The binder covered a mostly helical patch on a rhodanese domain-containing protein. One stretch of this surface offered an isoleucine, a histidine and a threonine among charged side chains, and another offered a pair of leucines beside a glutamate.

Target sequence: MNHSNDIKAREIKERLTNNELLNLLDVREKIEYHTHNIGGLNIPVGKLKESLEQLQWQYNDEIIVICSAGLRSETAKSILEQNGYQNVRNLTGGLLAIEKLQSI

Starting sequence of the 67-residue minibinder: SLRIRRFLRMNIGEFRSPREMIEYIEDFLREKERELEELGLDNEIMRGTIEFLREVLEFLREWVRRN

Folding the sequences together gives this model.
């Protein structure tokens, strides 16, 4: 697994604070997404391969994959890369890492 | 509460009935509570999700009982 392109919570927070539009893909279950999220498109990781045609992004677009702690999103990154997406970045530590930053 | 009603509005269409939604949430909670206990994971996001979904279950169960 290639972690060199992973993204950290601080970079996401800075870019969102600067009103940058990010291509966020949240791969948690729908009921998890609707309890708490930072936006973006929600496709549960278990349905991602069959839902790829629903993505509105180009193969070379930056796509940031998100889950609660970073594990399901590592799987999502693999699925996307195996299907031609070239710039997929996993959020290290998931939403938990974002929450820890905001509380400090 | 408004948060629960909004959550239900966003999710109820995924289920054929309130009872089906109750069963889905019960299964989800059972699995995630077991994961938190067995793996020793301290995940504030998941813990908050579990607490909120327990409130949703209470609301749905009351609604089913009355209707």
């Amino acid at each position: 697994m290639n972690h060199s392109n992973d993204i950290k919570a601080r970079e996401i927070k800075e870019r969102l604070t600067n009103n940058e539009l990010l291509n966020l893909l949240d791969v948690r279950e729908k009921i998890e997404y609707h309890t708490h999220n930072i936006g973006g498109l929600n496709i549960p990781v278990g349905k991602l391969k069959e839902s790829l045609e629903q993505l509105q992004w180009q193969y070379n677009d930056e796509i940031i994959v998100i889950c609660s702690a970073g594990l399901r999103s590592e799987t999502a990154k693999s699925i996307l890369e195996q299907n031609g997406y070239q710039n997929v970045r996993n959020l290290t530590g998931g939403l938990l890492a974002i929450e820890k930053l905001q509380s400090i | 509460s408004l948060r629960i009603r909004r959550f239900l509005r966003m999710n109820i269409g995924e289920f054929r009935s309130p009872r089906e939604m109750i069963e889905y949430i019960e299964d989800f909670l059972r699995e995630k509570e077991r994961e938190l206990e067995e793996l020793g994971l301290d995940n504030e996001i998941m813990r908050g999700t579990i607490e909120f979904l327990r409130e949703v279950l209470e609301f749905l169960r009351e609604w089913v009982r009355r209707n």

At the start, the binder's first helix lay against target Lys30, Ile31 and His34 and formed a hydrogen bond to the backbone of Thr35. Its second helix covered target Glu29, Ile31 and Glu32 and passed near Arg72. Its third helix reached from target Ile31 and Thr35 across His36 to Leu95, Leu96 and Glu99.

All structures and effects on binding described here came from computation, not from experiment. Each mutant carried one replacement in the binder and was compared with the template, the best design up to that point.

## Mutant 1: Ile45 to Tyr

Following the replacement of Ile45 with Tyr, the binder was predicted to bind much more weakly. Ile45, in the third helix, had nestled against target His36, Leu95, Leu96 and Glu99. The mutant could not be placed reliably on the target, perhaps because the aromatic ring was too large for that space. The starting design remained the template.

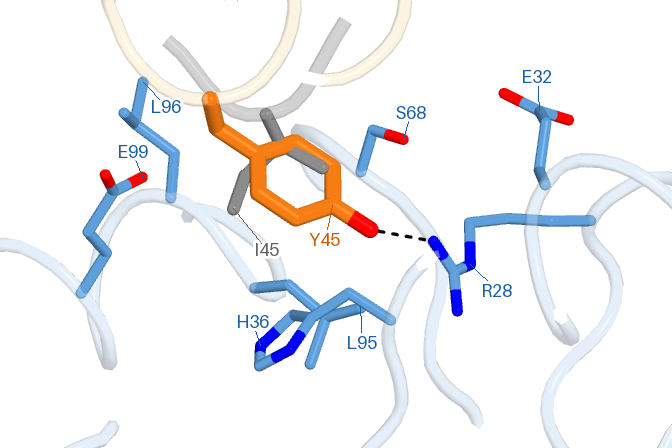
Binder Ile45 to Tyr, with the old side chain in gray, the new one in orange, and target residues including His36, Leu95, Leu96 and Glu99 in blue. Each close-up shows one of several predicted models, with close polar atoms joined by dashes; some don't hold up in repeat predictions, and the text doesn't count them.

## Mutant 2: Glu44 to Asn

For Glu44 to Asn, the model indicated impaired binding, and the replacement was dropped. Glu44, near the start of the third helix, had only grazed target Leu96. No dependable bound structure emerged with Asn, so the contacts left the loss unexplained.

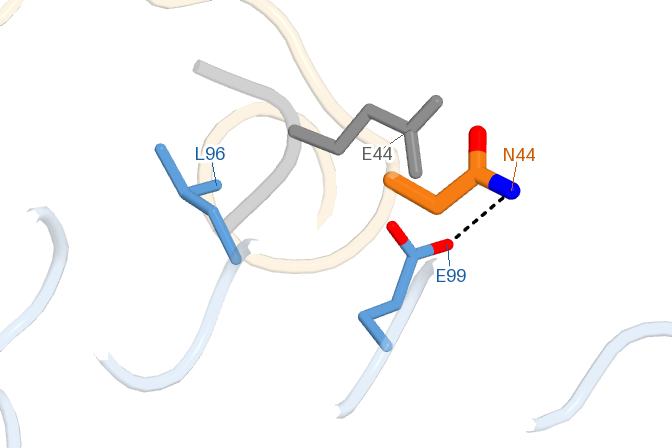
Binder Glu44 to Asn, shown with target Leu96 and Glu99.

## Mutant 3: Glu14 to Asp

With Glu14 changed to Asp, interaction with the target was predicted to be favoured. Both acids, projecting from the first helix, lay against target Lys30 and formed a salt bridge with it. Asp is shorter by one methylene group and may have held the same charge pair with less flexibility to lose. Asp14 entered the template.

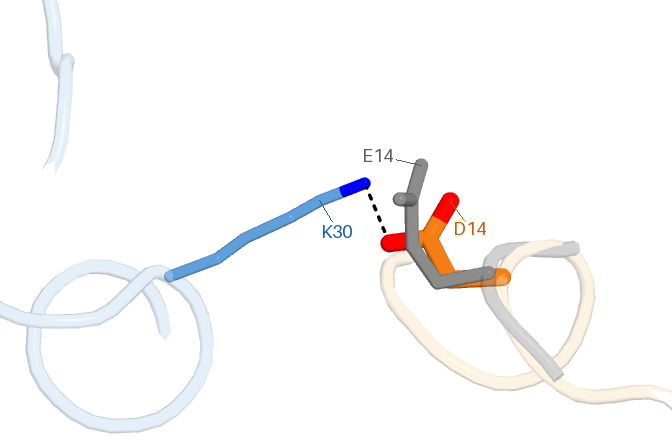
Binder Glu14 to Asp, shown with target Lys30.

## Mutant 4: Phe52 to Thr

Modelling suggested that, upon changing Phe52 to Thr, the binder roughly retained its affinity. Either side chain at this third-helix position rested on target Thr35. Elsewhere in the binder, Phe7 gained contact with Thr35 and Thr49 gained a hydrogen bond to it, while Arg3 lost its bond to that residue's backbone. These shifts may have offset one another. The template kept Phe52.

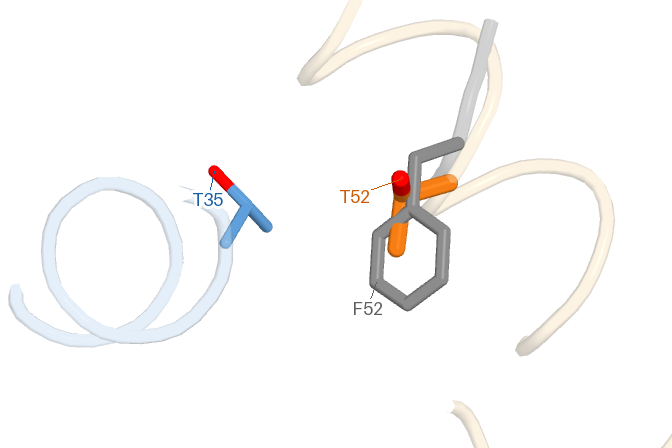
Binder Phe52 to Thr, shown with target Thr35.

## Mutant 5: Glu44 to Ser

After Glu44 was replaced with Ser, the binder was predicted to bind more strongly. Where Glu had merely brushed target Leu96, Ser formed a hydrogen bond to target Glu99. A small, neutral hydrogen-bond donor plausibly suited this acidic neighbour better than another negative charge did. Ser44 was carried forward alongside Asp14.

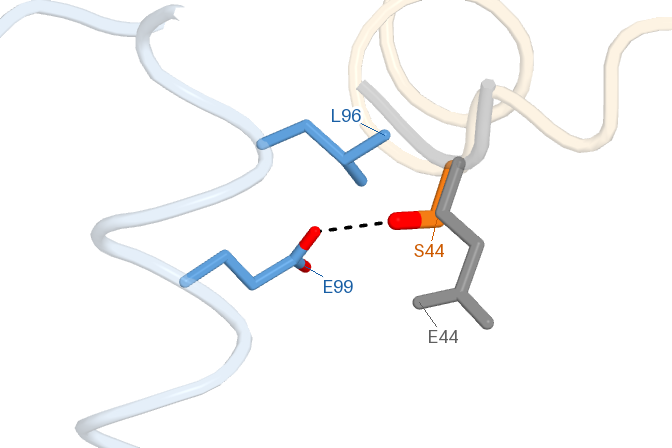
Binder Glu44 to Ser, shown with target Leu96 and Glu99.

## Mutant 6: Leu53 to Pro

The computed result for Leu53 to Pro was severely impaired binding. In the template, Leu53 made only glancing contact with target Ile31 and Thr35, yet the mutant had no convincing binding mode. Proline lacks the backbone amide hydrogen that a helix needs, so distortion of the third helix was a likelier cause than the lost contacts. Leu53 stayed.

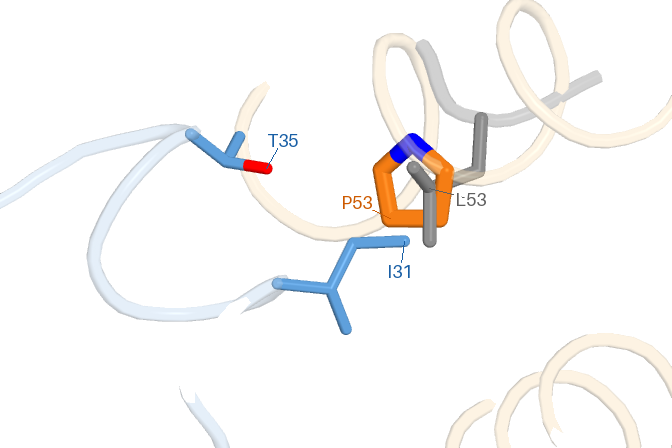
Binder Leu53 to Pro, shown with target Ile31 and Thr35.

## Mutant 7: Phe28 to Lys

In the Phe28 to Lys mutant, the interaction was predicted to be strongly disfavoured. From the second helix, the Phe ring had spread over target Glu29, Ile31 and Glu32, whereas Lys reached only Ile31. Binder Lys32 gained contact and a salt bridge with target Glu32, but the new charge pair apparently could not make up for the broad aromatic face. Phe28 was retained.

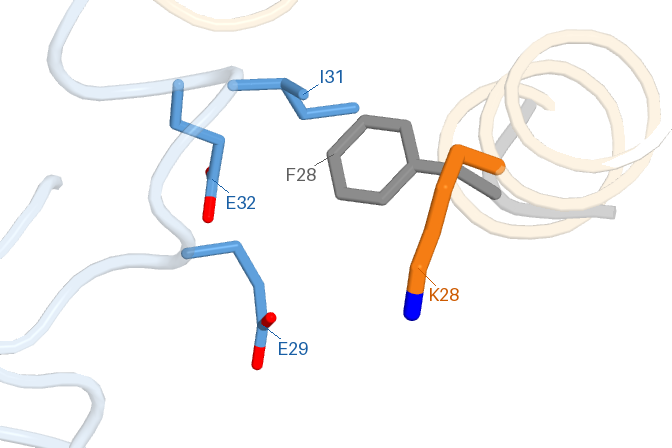
Binder Phe28 to Lys, shown with target Glu29, Ile31 and Glu32.

## Mutant 8: Phe7 to Ser

Modelling suggested that changing Phe7 to Ser cost the binder much of its affinity. Phe7, in the first helix, had covered target Ile31 and His34. The mutant's position on the target was uncertain, but a small polar side chain would probably leave uncovered the surface that the ring had buried. The template was unchanged.

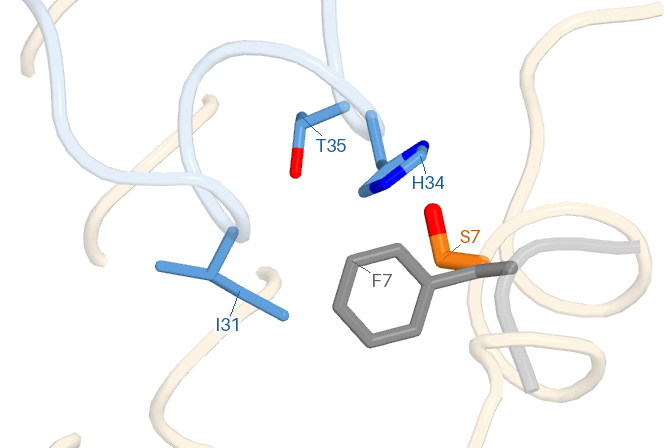
Binder Phe7 to Ser, shown with target Ile31, His34 and Thr35.

## Mutant 9: Phe52 to Met

Following the replacement of Phe52 with Met, the binder was expected to bind about as strongly as before. Met preserved the contact with target Thr35, although binder Arg3 lost its hydrogen bond to the Thr35 backbone. Together with the Thr replacement, this suggested that position 52 did not require an aromatic ring. With no clear gain, Phe52 remained.

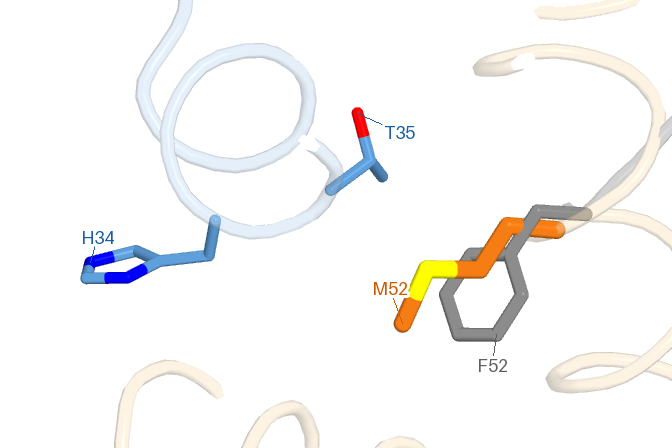
Binder Phe52 to Met, shown with target His34 and Thr35.

## Mutant 10: Asp42 to Leu

For Asp42 to Leu, the model reported impaired binding. This residue sat in the loop before the third helix, and both side chains scarcely reached target Leu96, so the contacts did not account for the difference. Asp often stabilises turns, and its role may have been to shape the binder itself. The replacement was set aside.

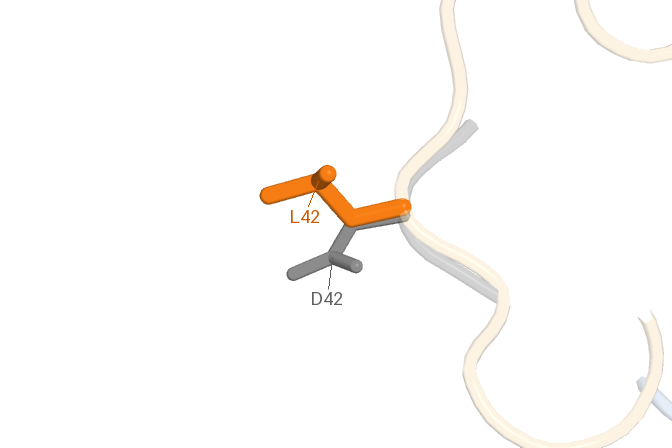
Binder Asp42 to Leu, with no target residue near enough to be drawn.

## Mutant 11: Ile45 to Met

With Ile45 changed to Met, the modelled interaction was heavily disfavoured. In this template, Ile45 lay against target Leu95, Leu96 and Glu99. Met kept both leucines and reached target His36 and Ser68, but lost Glu99. Its long, flexible chain probably fitted less snugly than compact, branched Ile, a reminder that wider reach need not mean better packing. Ile45 stayed.

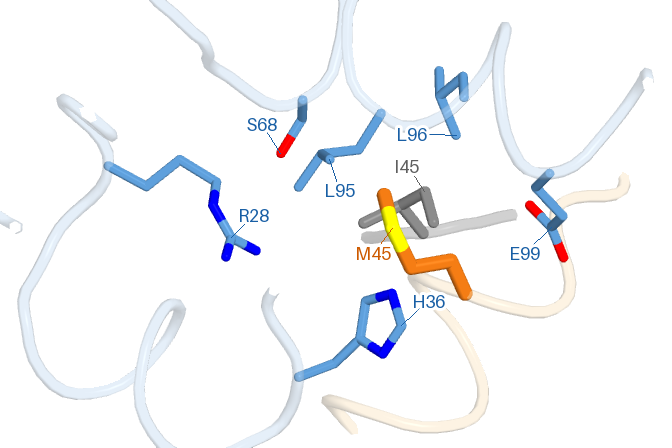
Binder Ile45 to Met, among target residues including His36, Ser68, Leu95, Leu96 and Glu99.

## Mutant 12: Met10 to Gln

Upon replacement of Met10 with Gln, the binder retained about the same computed affinity. Both residues leaned on target His34 from the first helix. The two are similar in length, so reach seemed to matter more here than polarity. The template kept Met10.

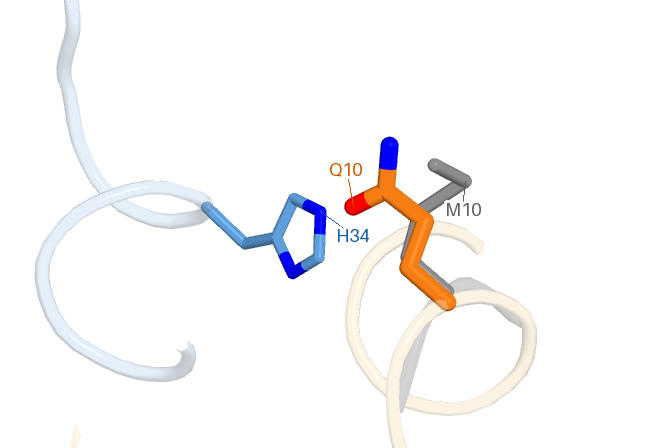
Binder Met10 to Gln, shown with target His34.

## Mutant 13: Ser44 to Gly

After Ser44 was changed to Gly, the binder was predicted to bind far more weakly. The hydrogen bond to target Glu99 disappeared, leaving only a marginal contact with target Leu96. This supported a role for the Ser hydroxyl, although the flexibility of Gly may also have loosened the start of the third helix. Ser44 was retained.

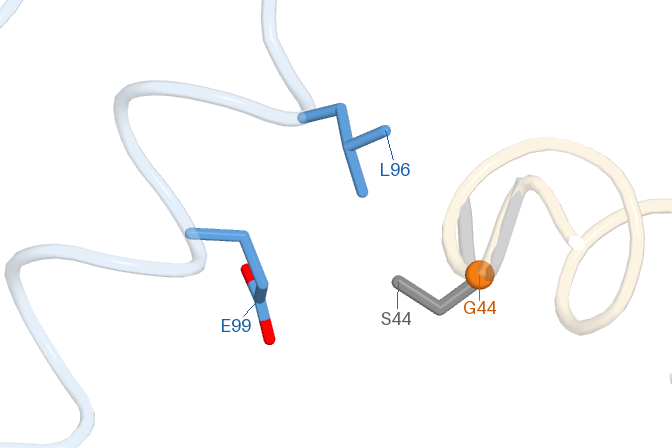
Binder Ser44 to Gly, shown with target Leu96 and Glu99.

## Mutant 14: Ile45 to Trp

The prediction for Ile45 to Trp was greatly impaired binding. Ile had fitted against target Leu95, Leu96 and Glu99, whereas Trp gave no trustworthy arrangement of the complex. As with Tyr, a large rigid ring probably crowded the site. The template did not change.

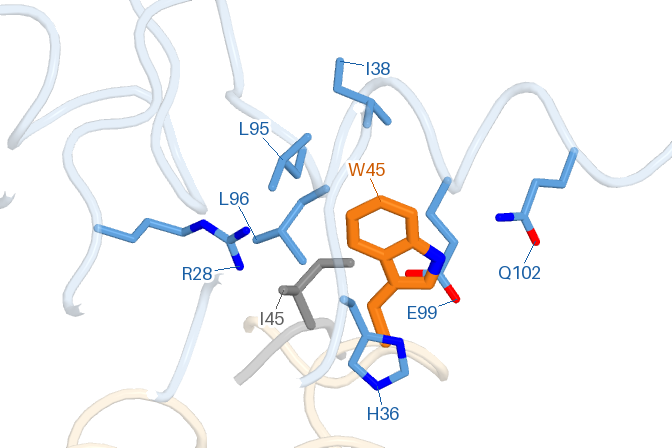
Binder Ile45 to Trp, among target residues including His36, Leu95, Leu96 and Glu99.

## Mutant 15: Asp14 to Tyr

In the Asp14 to Tyr mutant, interaction with the target was expected to be strongly disfavoured. Tyr still touched target Lys30 but could not form the salt bridge. Since Glu and Asp had both made that bridge, negative charge appeared to be the main contribution of this position. Asp14 remained.

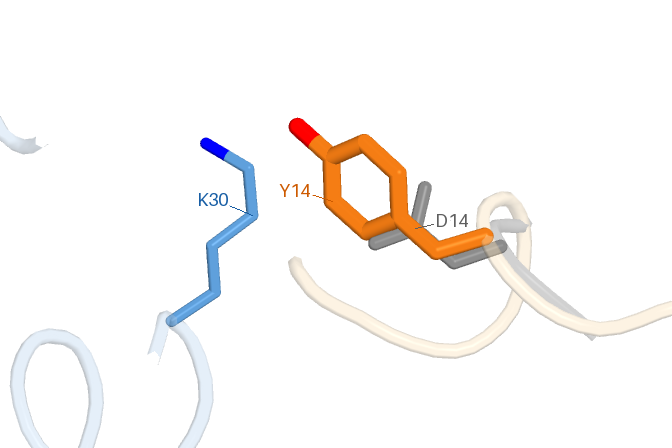
Binder Asp14 to Tyr, shown with target Lys30.

## Mutant 16: Ile45 to Leu

Modelling suggested that, upon changing Ile45 to Leu, the binder lost affinity. Leu held on to target Leu95 and picked up His36, but gave up Leu96 and Glu99. Ile and Leu are isomers that branch at different carbons, so shape, beyond size and hydrophobicity, seemed to matter. The penalty was milder than with Met, Tyr or Trp, but Ile45 stayed.

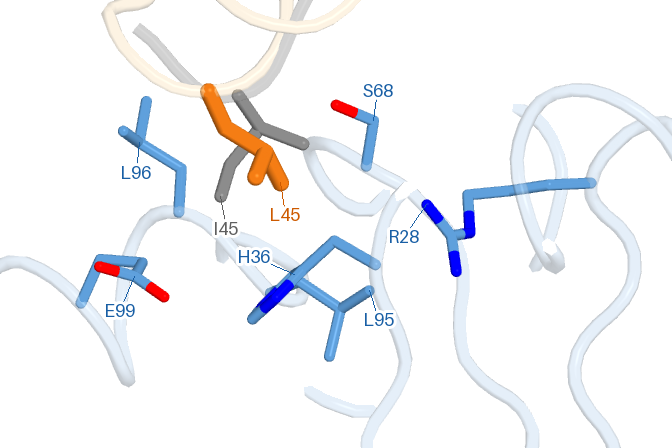
Binder Ile45 to Leu, among target residues including His36, Leu95, Leu96 and Glu99.

## Mutant 17: Tyr24 to Ala

Following the replacement of Tyr24 with Ala, predicted binding was much weaker. In the template, this second-helix residue rested against target Ile31, while Ala made no consistent contact with the target. Removing the ring probably opened a gap among the nonpolar side chains surrounding Ile31. Tyr24 was kept.

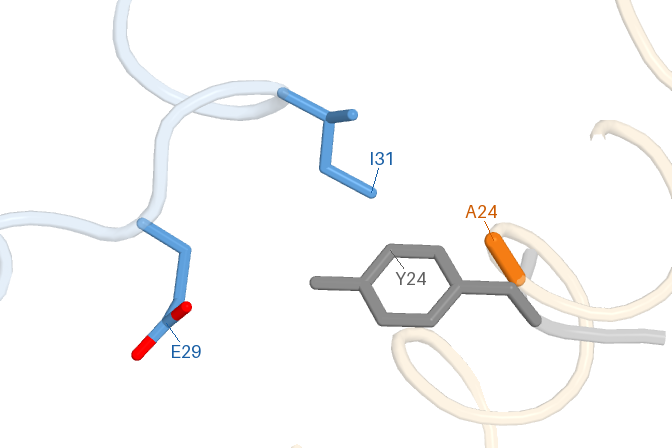
Binder Tyr24 to Ala, shown with target Glu29 and Ile31.

## Mutant 18: Lys32 to Trp

For Lys32 to Trp, the model indicated sharply impaired binding. Lys32, in the second helix, sat near the likewise positive target Arg72, so removing its charge might have seemed helpful. The mutant could not be positioned with confidence, however, and the cause remained unclear. The bulky indole may have fitted poorly at this charged edge. Lys32 stayed.

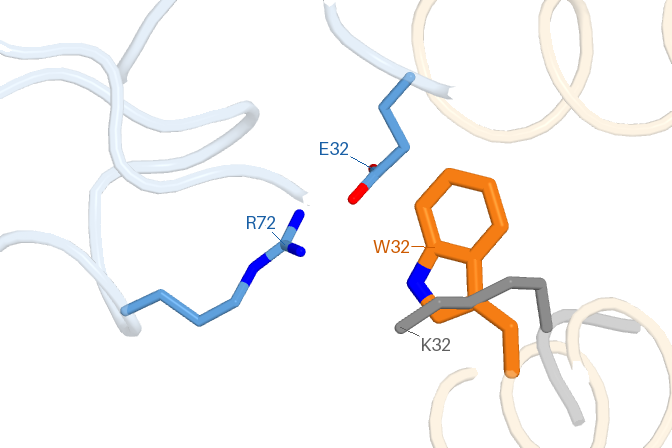
Binder Lys32 to Trp, shown with target Glu32 and Arg72.

## Mutant 19: Asn11 to Met

With Asn11 changed to Met, the interaction was predicted to be favoured. From the first helix, Asn had touched only target His34, whereas Met kept that contact and extended to target Lys30 and Ile31. The longer, nonpolar chain probably buried more of Ile31 and the hydrocarbon stem of Lys30. Met11 joined the template.

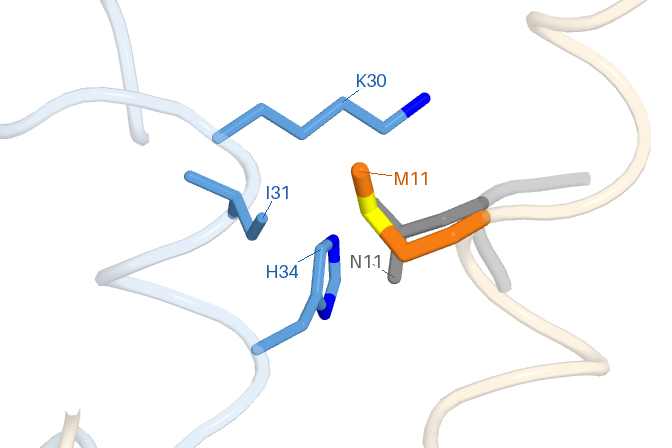
Binder Asn11 to Met, shown with target Lys30, Ile31 and His34.

## The best design and the target's preferences

The best design of the series combined Asn11 to Met, Glu14 to Asp and Glu44 to Ser. It was predicted to bind far better than the starting design, and its interface was modelled with confidence.

Final sequence: SLRIRRFLRMMIGDFRSPREMIEYIEDFLREKERELEELGLDNSIMRGTIEFLREVLEFLREWVRRN

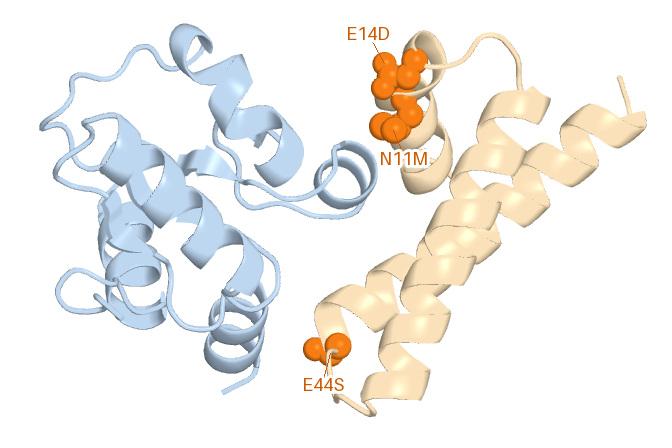
The whole final complex, with the target in pale blue, the binder in pale orange and the side chains that differ from the start as orange spheres.

The predictions favoured a binder that surrounded target Ile31 and its neighbours with large, mostly nonpolar side chains. Binder Phe7, Tyr24 and Phe28 supplied aromatic faces, and Met11 extended the cover. At target Leu95, Leu96 and Glu99 the preference was for a particular shape, with Ile at binder position 45 ranking above every alternative tried.

Short polar side chains were favoured opposite two of the target's charges: binder Asp14 for a salt bridge with Lys30, and binder Ser44 for a hydrogen bond to Glu99. Binder positions 10 and 52 were more tolerant, accepting replacements that still reached target His34 and Thr35, respectively. Binder Arg3 and Thr49 formed hydrogen bonds to target Thr35 in the final model, but neither was varied.

The predictions argued against shrinking the aromatic residues at binder positions 7 and 24, putting Lys at 28, removing the charge at 14, or placing bulky rings at 32 or 45. They also favoured keeping Asp42 in the loop and, in the third helix, avoiding Asn or Gly at 44 and Pro at 53.